Designing a minibinder against a bacterial carbonic anhydrase

This site on a bacterial carbonic anhydrase mixes nonpolar residues, such as P64, I68, P138 and L139, with histidines, a threonine and charged side chains. A binder has to cover the greasy patches without stranding the neighboring polar groups away from water or a partner.

The target sequence is: MFDDLMDGNARYAESFDLADMPGQAARGVGIVCCMDSRLDPPAIFDLKVGDAKVLRTPGGRLTPDAHIGLIVGSHVLGIDRIVMLAHTKCAMASGDDTSVIEKVRQTDGTDLSGMRIGSTPDQMAGLRHDVATLRRDPLVAADVCGMVYDVTTGQVERVC

The starting binder, 64 residues long, is: MTEKERRFRRRYEELVALARQGRATEEQVKEFFRLAYELGFYGNPDMWYLIYDLVQEYEKYKDR

The two are predicted to dock like this:
Amino acid sequence: MFDDLMDGNARYAESFDLADMPGQAARGVGIVCCMDSRLDPPAIFDLKVGDAKVLRTPGGRLTPDAHIGLIVGSHVLGIDRIVMLAHTKCAMASGDDTSVIEKVRQTDGTDLSGMRIGSTPDQMAGLRHDVATLRRDPLVAADVCGMVYDVTTGQVERVC
Amino acid sequence: MTEKERRFRRRYEELVALARQGRATEEQVKEFFRLAYELGFYGNPDMWYLIYDLVQEYEKYKDR
């Protein structure tokens, strides 16, 4: 089931030349974005391996685990600026958590009641909320902004 | 529910009430973050989400 990934790694390792790369984010950037496979956050910003820290969450939303990662990253991993990155045509923007939970129940009977997924039909309000949350956290030692990536053009717009 | 959790929930309810009246301040919201840290709620999703809920109520009403 995973032999194709091992084959890919064998090819990657043949030309590997990053052995001395430090673990710090060389450009001081932490990016939180959706898990959507159309997104390559370093490439979107013309960044190279080692330049940024990247966290992926459903819908690009600020989850407790991502929040903790950003706190730690802003103190010890070289993050001094954070981008919350939403994107167009996001599956997690088609409804709220209640509607996602009900859809899962209708699909196979799985009960996700009480789960905080972070879905929202008002994606821009969710993005602004997450940025505002981080900006108010005294433990986050970084500047924060919100951006939107258009999956049809590859362009990013800063929205807060 | 522990005594720390009850204290945190009481403060949450106070601040949400102020937020809904348009009377909550930026410093009060930041104080709630500090309270979570003082009480040791790092990575406790049930208590941590009260921070997110407060910020949402504050943002919703601060311009009214």

The binder meets the target with its second and third helices and the loop between them. All structures here are computed, so every effect on binding is a prediction and not a measurement. Each mutant carries one replacement in the binder and is compared with the reference, the best design up to that point.

The first mutant, V to K at position 55, is less likely to bind, by the model. The valine, in the third helix, rests against target T133, whereas the lysine mutant cannot be placed reliably. A long, charged side chain probably fits poorly here.

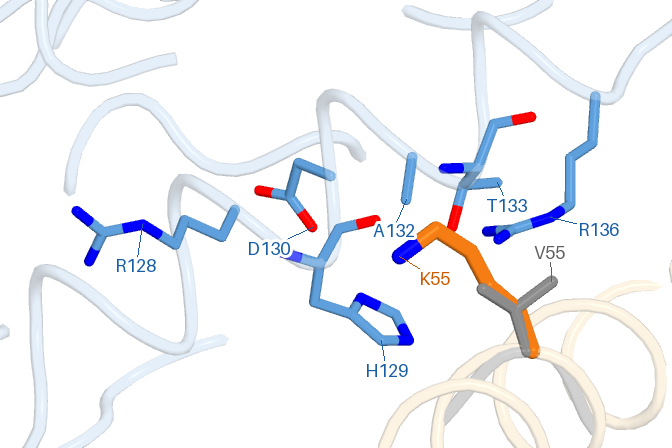
V to K at position 55, overlaid on the reference pose near target A132, T133 and R136, with the old side chain gray, the new one orange and target residues blue. In every panel, a dashed line is a polar contact in that particular model; the discussion ignores those that don't recur across predictions.

Y to D at position 58 is predicted to weaken binding. The third-helix tyrosine lies against target R136, and with aspartate no dependable complex emerges. Although an acid could pair with arginine, it apparently cannot substitute for the broad ring.

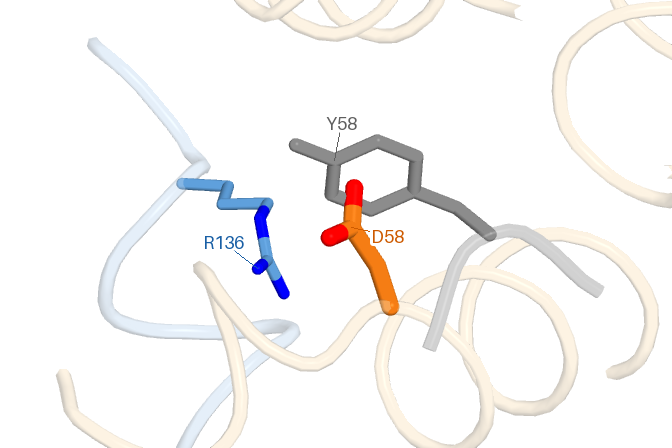
Y to D at position 58, overlaid on the reference pose beside target R136.

With Y to R at position 37, predicted binding is about unchanged, and the reference stays. The tyrosine, in the second helix, touches target L139. The arginine instead hydrogen-bonds to the backbone of target H75 in a different pose, so the tie does not show that the two residues are interchangeable.

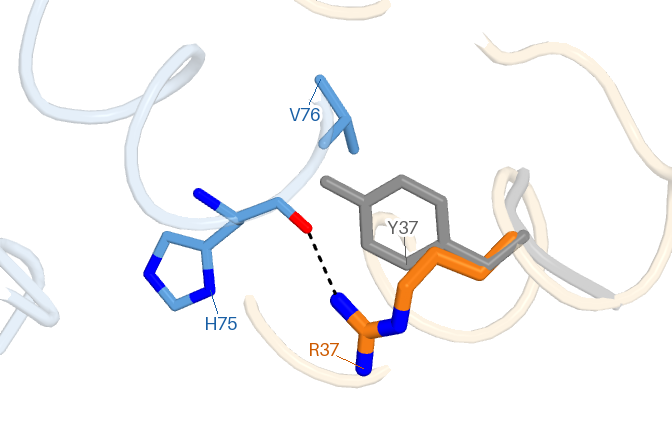
Y to R at position 37 near target H75 and V76, with the old binder overlaid on the new pose.

E to A at position 59 makes binding less likely, by the model. The third-helix glutamate touches target A132 and forms a salt bridge with target R136. Alanine lacks both the reach and the charge, which may be why the mutant finds no convincing placement.

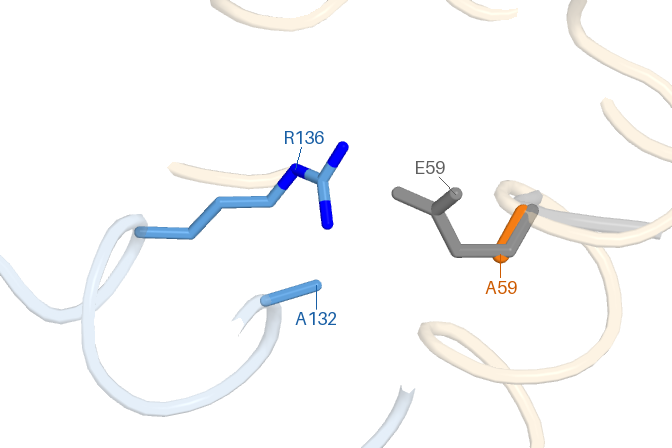
E to A at position 59, overlaid on the reference pose beside target A132 and R136.

The mutant with V to T at position 55 is predicted to bind much more tightly and becomes the reference. Threonine keeps the contact with target T133 and adds target A132. Elsewhere, binder Y42 gains target H67 and I68, binder W48 gains target L62, and binder Y52 loses its hydrogen bond to target H67. Threonine is valine's size but more polar, which may let the whole interface settle better, although no hydrogen bond from it to the target is seen.

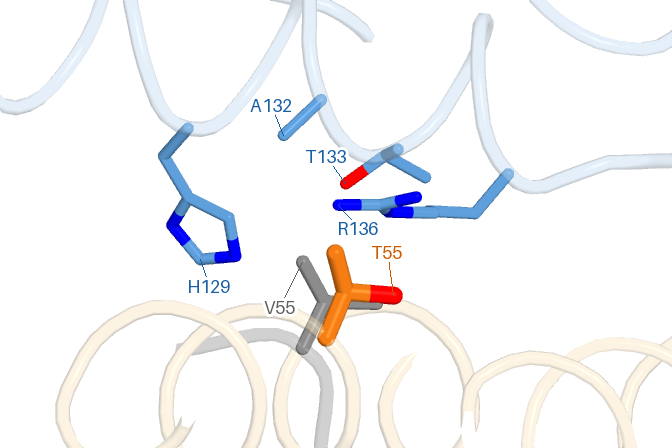
V to T at position 55, with target H129, A132, T133 and R136.

Y to F at position 52 gives much weaker predicted binding. In the reference, this third-helix tyrosine hydrogen-bonds to target R61 and D130 and makes a backbone hydrogen bond with target H129. Phenylalanine still lies against target H129, D130 and T133, but loses those bonds and the contact with target L62. Since only a hydroxyl is removed, its polar bonding probably matters greatly.

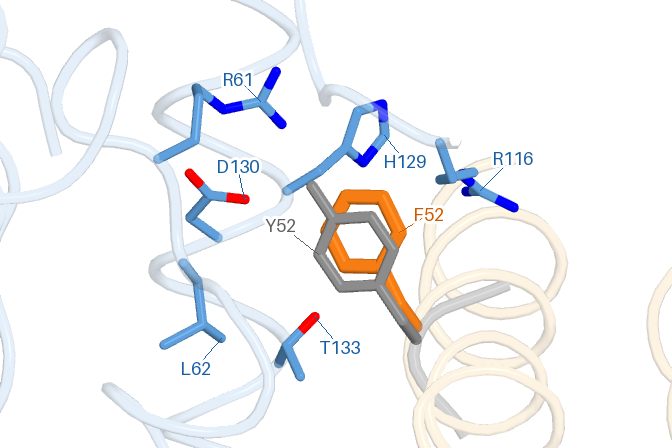
Y to F at position 52, with target R61, L62, H129, D130 and T133.

After W to A at position 48, the design is far less likely to bind, by the model. The third-helix tryptophan spans target L62, T63, P64 and H67 and hydrogen-bonds to that histidine. A methyl group presumably leaves this patch uncovered, and no clear binding mode remains.

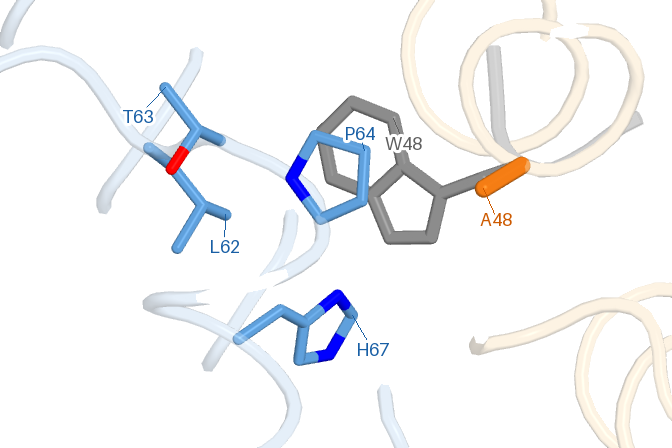
W to A at position 48, with target L62, T63, P64 and H67.

Y to E at position 37 is predicted to weaken binding greatly. The contact with target L139 disappears, glutamate finds no lasting partner, and the pose changes. A carboxylate is probably a poor neighbor for that leucine.

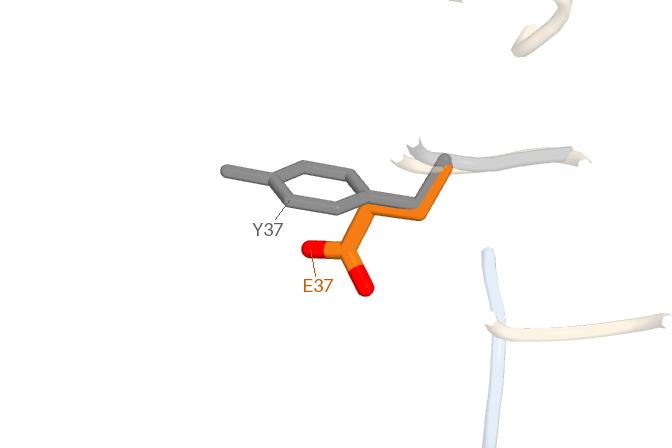
Y to E at position 37, with the old binder overlaid on the new pose.

W to N at position 48 leaves the design much less likely to bind, by the model, and its placement is uncertain. Asparagine could in principle hydrogen-bond to target H67, but cannot also cover target L62 through P64. Together with the alanine result, this suggests that the large ring is needed.

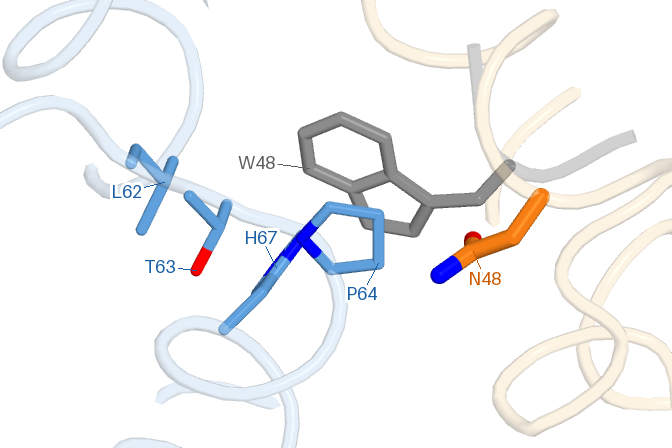
W to N at position 48, with target L62, T63, P64 and H67.

D to N at position 53 makes little difference to predicted binding and is not kept. The third-helix aspartate forms a salt bridge with target R116, while asparagine has no consistent contact. Binder D46 now pairs with that arginine, which may make up the loss.

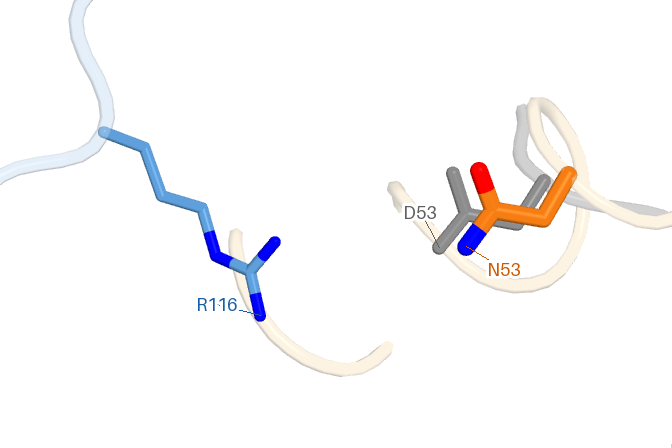
D to N at position 53, with target R116.

With Q to L at position 56, the design is predicted to bind more tightly, and the replacement joins T55 in a new reference. Both side chains lie against target H129 from the third helix. The partner is the same, but leucine may offer the histidine ring a better nonpolar surface and cost less to remove from water.

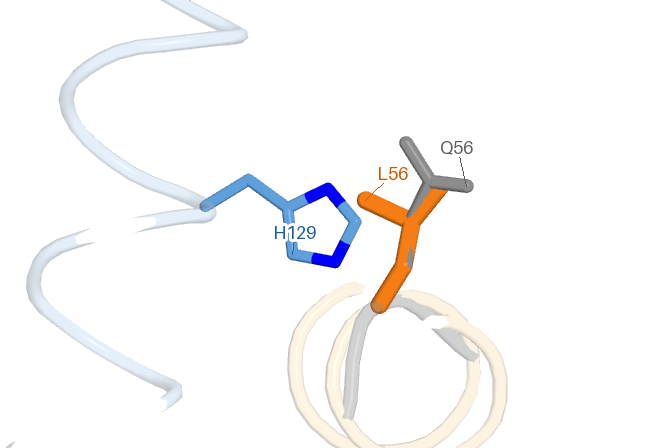
Q to L at position 56, with target H129.

Y to L at position 37 yields a mutant predicted to bind far more weakly. Leucine still touches target L139, and binder T55 and L56 gain interactions with target H129. However, binder K30 loses target P138, and binder Y42 loses target H67. Nonpolar character alone seems insufficient, and the tyrosine's shape may help seat its neighbors in this pose.

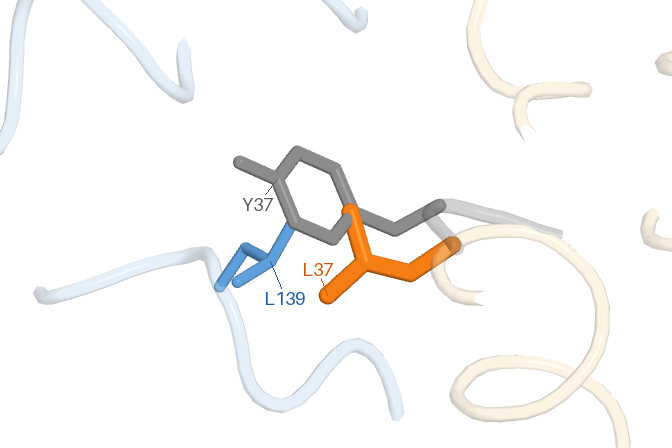
Y to L at position 37, with target L139.

By the model, L to E at position 56 makes binding much less likely. Leucine's contact with target H129 gives way to a complex with no trustworthy arrangement. Because the similarly sized glutamine is tolerated, the charge is the likely problem, perhaps because target D130 is nearby.

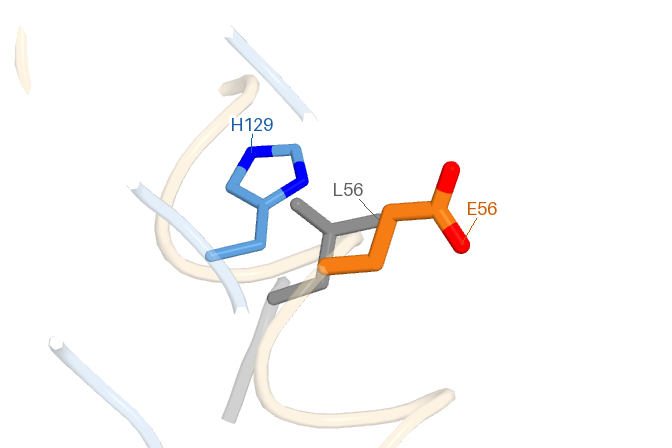
L to E at position 56, with target H129.

For K to F at position 30, predicted binding is much weaker. Both residues reach target P138 from the second helix. Binder Y49 gains target P64, but binder R34, Y42 and Y52 lose their packing against target P138, I68 and D130, respectively. Aromatic rings often suit proline, yet this one may push the rest of the interface out of place.

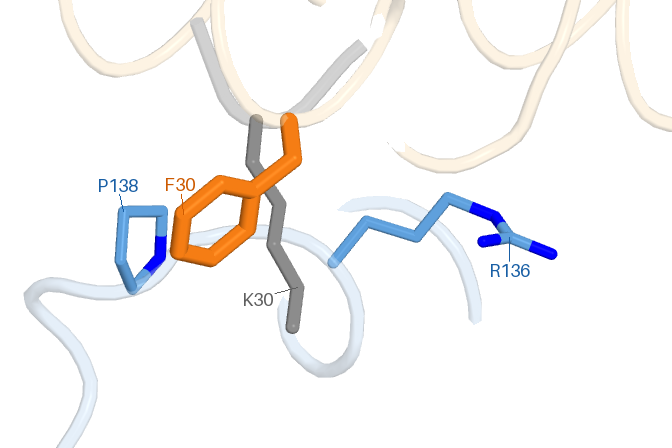
K to F at position 30, with target R136 and P138.

The mutant with D to Y at position 53 is predicted to bind much more weakly. The salt bridge to target R116 is lost, and tyrosine makes no persistent contact. Asparagine loses that bridge harmlessly, so the difference may lie in tyrosine's bulk or in the absence of a substitute bridge from binder D46.

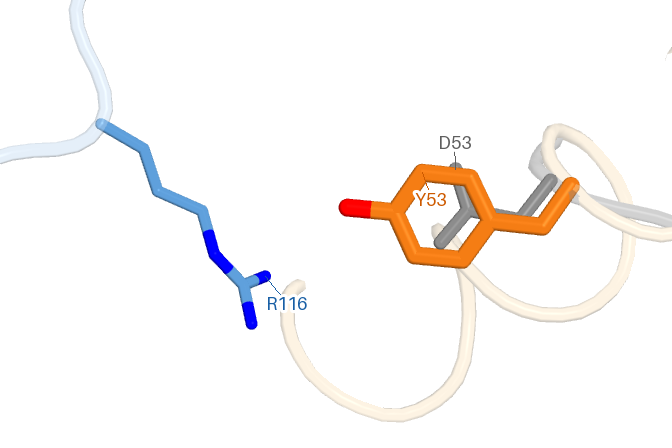
D to Y at position 53, with target R116.

Y to N at position 52 makes the design far less likely to bind, by the model. Tyrosine hydrogen-bonds to target R61, H129 and D130 and leans on target T133, whereas the asparagine mutant has no well-defined pose. Asparagine is polar, but probably too short to do both jobs.

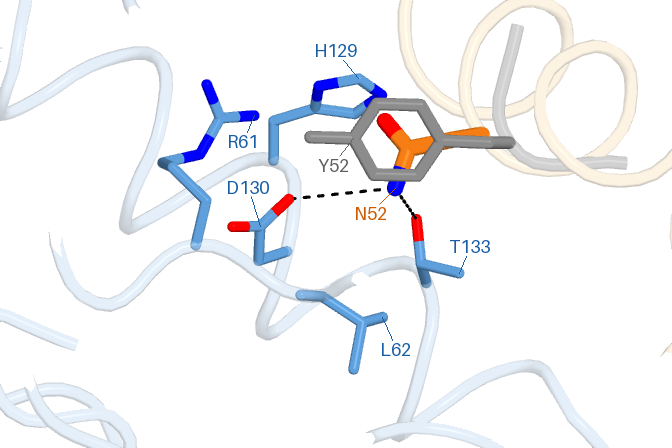
Y to N at position 52, with target R61, L62, H129, D130 and T133.

V to A at position 29 is predicted to weaken binding. The second-helix valine only grazes target R136, while alanine sits against it. Binder Y52 gains target L62, binder T55 gains target H129, and binder K62 is no longer near the like charge of target R136. These changes look favorable and do not explain the result.

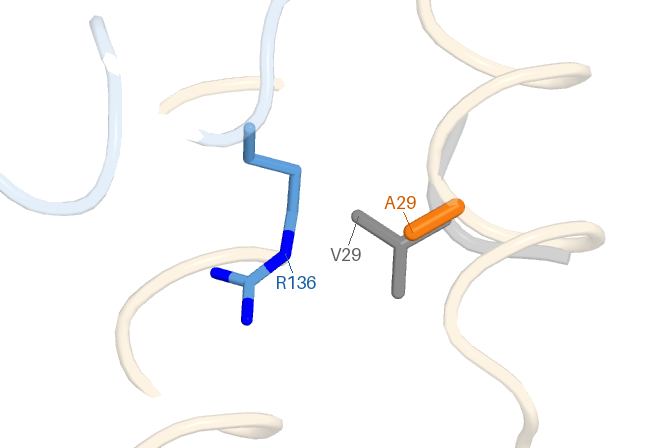
V to A at position 29, with target R136.

G to P at position 43 brings far weaker predicted binding. This loop glycine just brushes target I68. Proline makes fuller contact and binder V29 gains target R136, but binder Y42 loses target I68, and binder K30 and R34 lose target P138. Proline's restricted backbone may reshape the loop and shift the second helix.

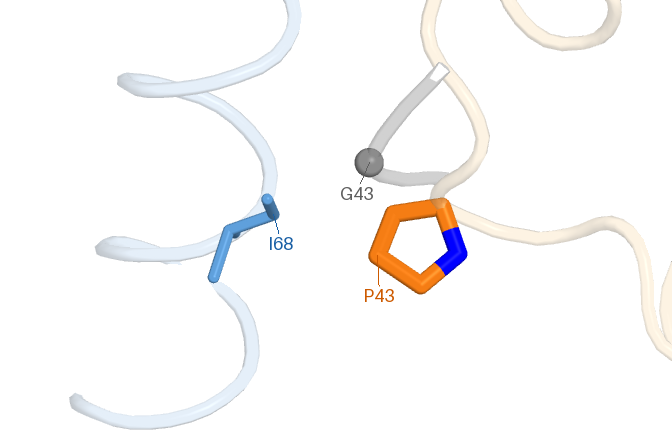
G to P at position 43, with target I68.

The best design overall carries V to T at position 55 and Q to L at position 56. It is predicted to bind much more tightly than the start, with a confidently modeled interface.

Its sequence is: MTEKERRFRRRYEELVALARQGRATEEQVKEFFRLAYELGFYGNPDMWYLIYDLTLEYEKYKDR

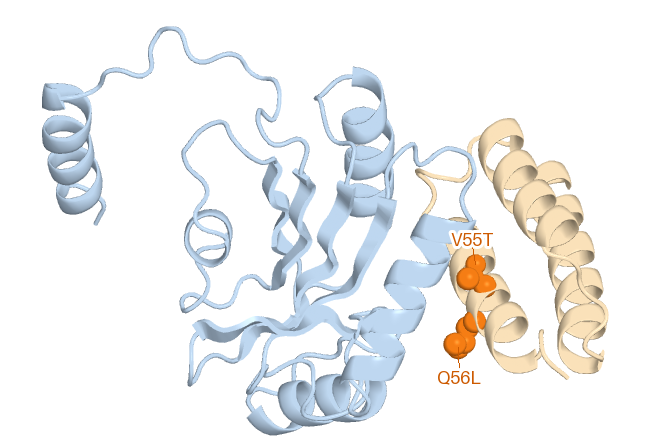
The final complex, with the target pale blue, the binder pale orange and the side chains that differ from the start as orange spheres.

The predictions favor an interface carried by aromatic binder residues that both pack and hydrogen-bond: tryptophan at 48 over target L62, T63, P64 and H67, and tyrosine at 52 reaching target R61 and D130. Beside them, they favor a small, polar threonine at 55 against target A132 and T133, and a nonpolar leucine at 56 against target H129. Target R136 is best served by the ring of binder Y58 and the acid of binder E59, and target L139 by binder Y37. Binder F33 and Y42 also make broad contacts, though neither is tested by replacement, while the charge at 53 appears dispensable if another acid can meet target R116.

The predictions argue against lysine at binder position 55, acids at 37, 56 or 58, smaller side chains at 29, 48, 52 or 59, leucine at 37, new aromatic bulk at 30 or 53, and proline at 43. Keeping or adding a local contact is not enough when neighboring residues lose theirs.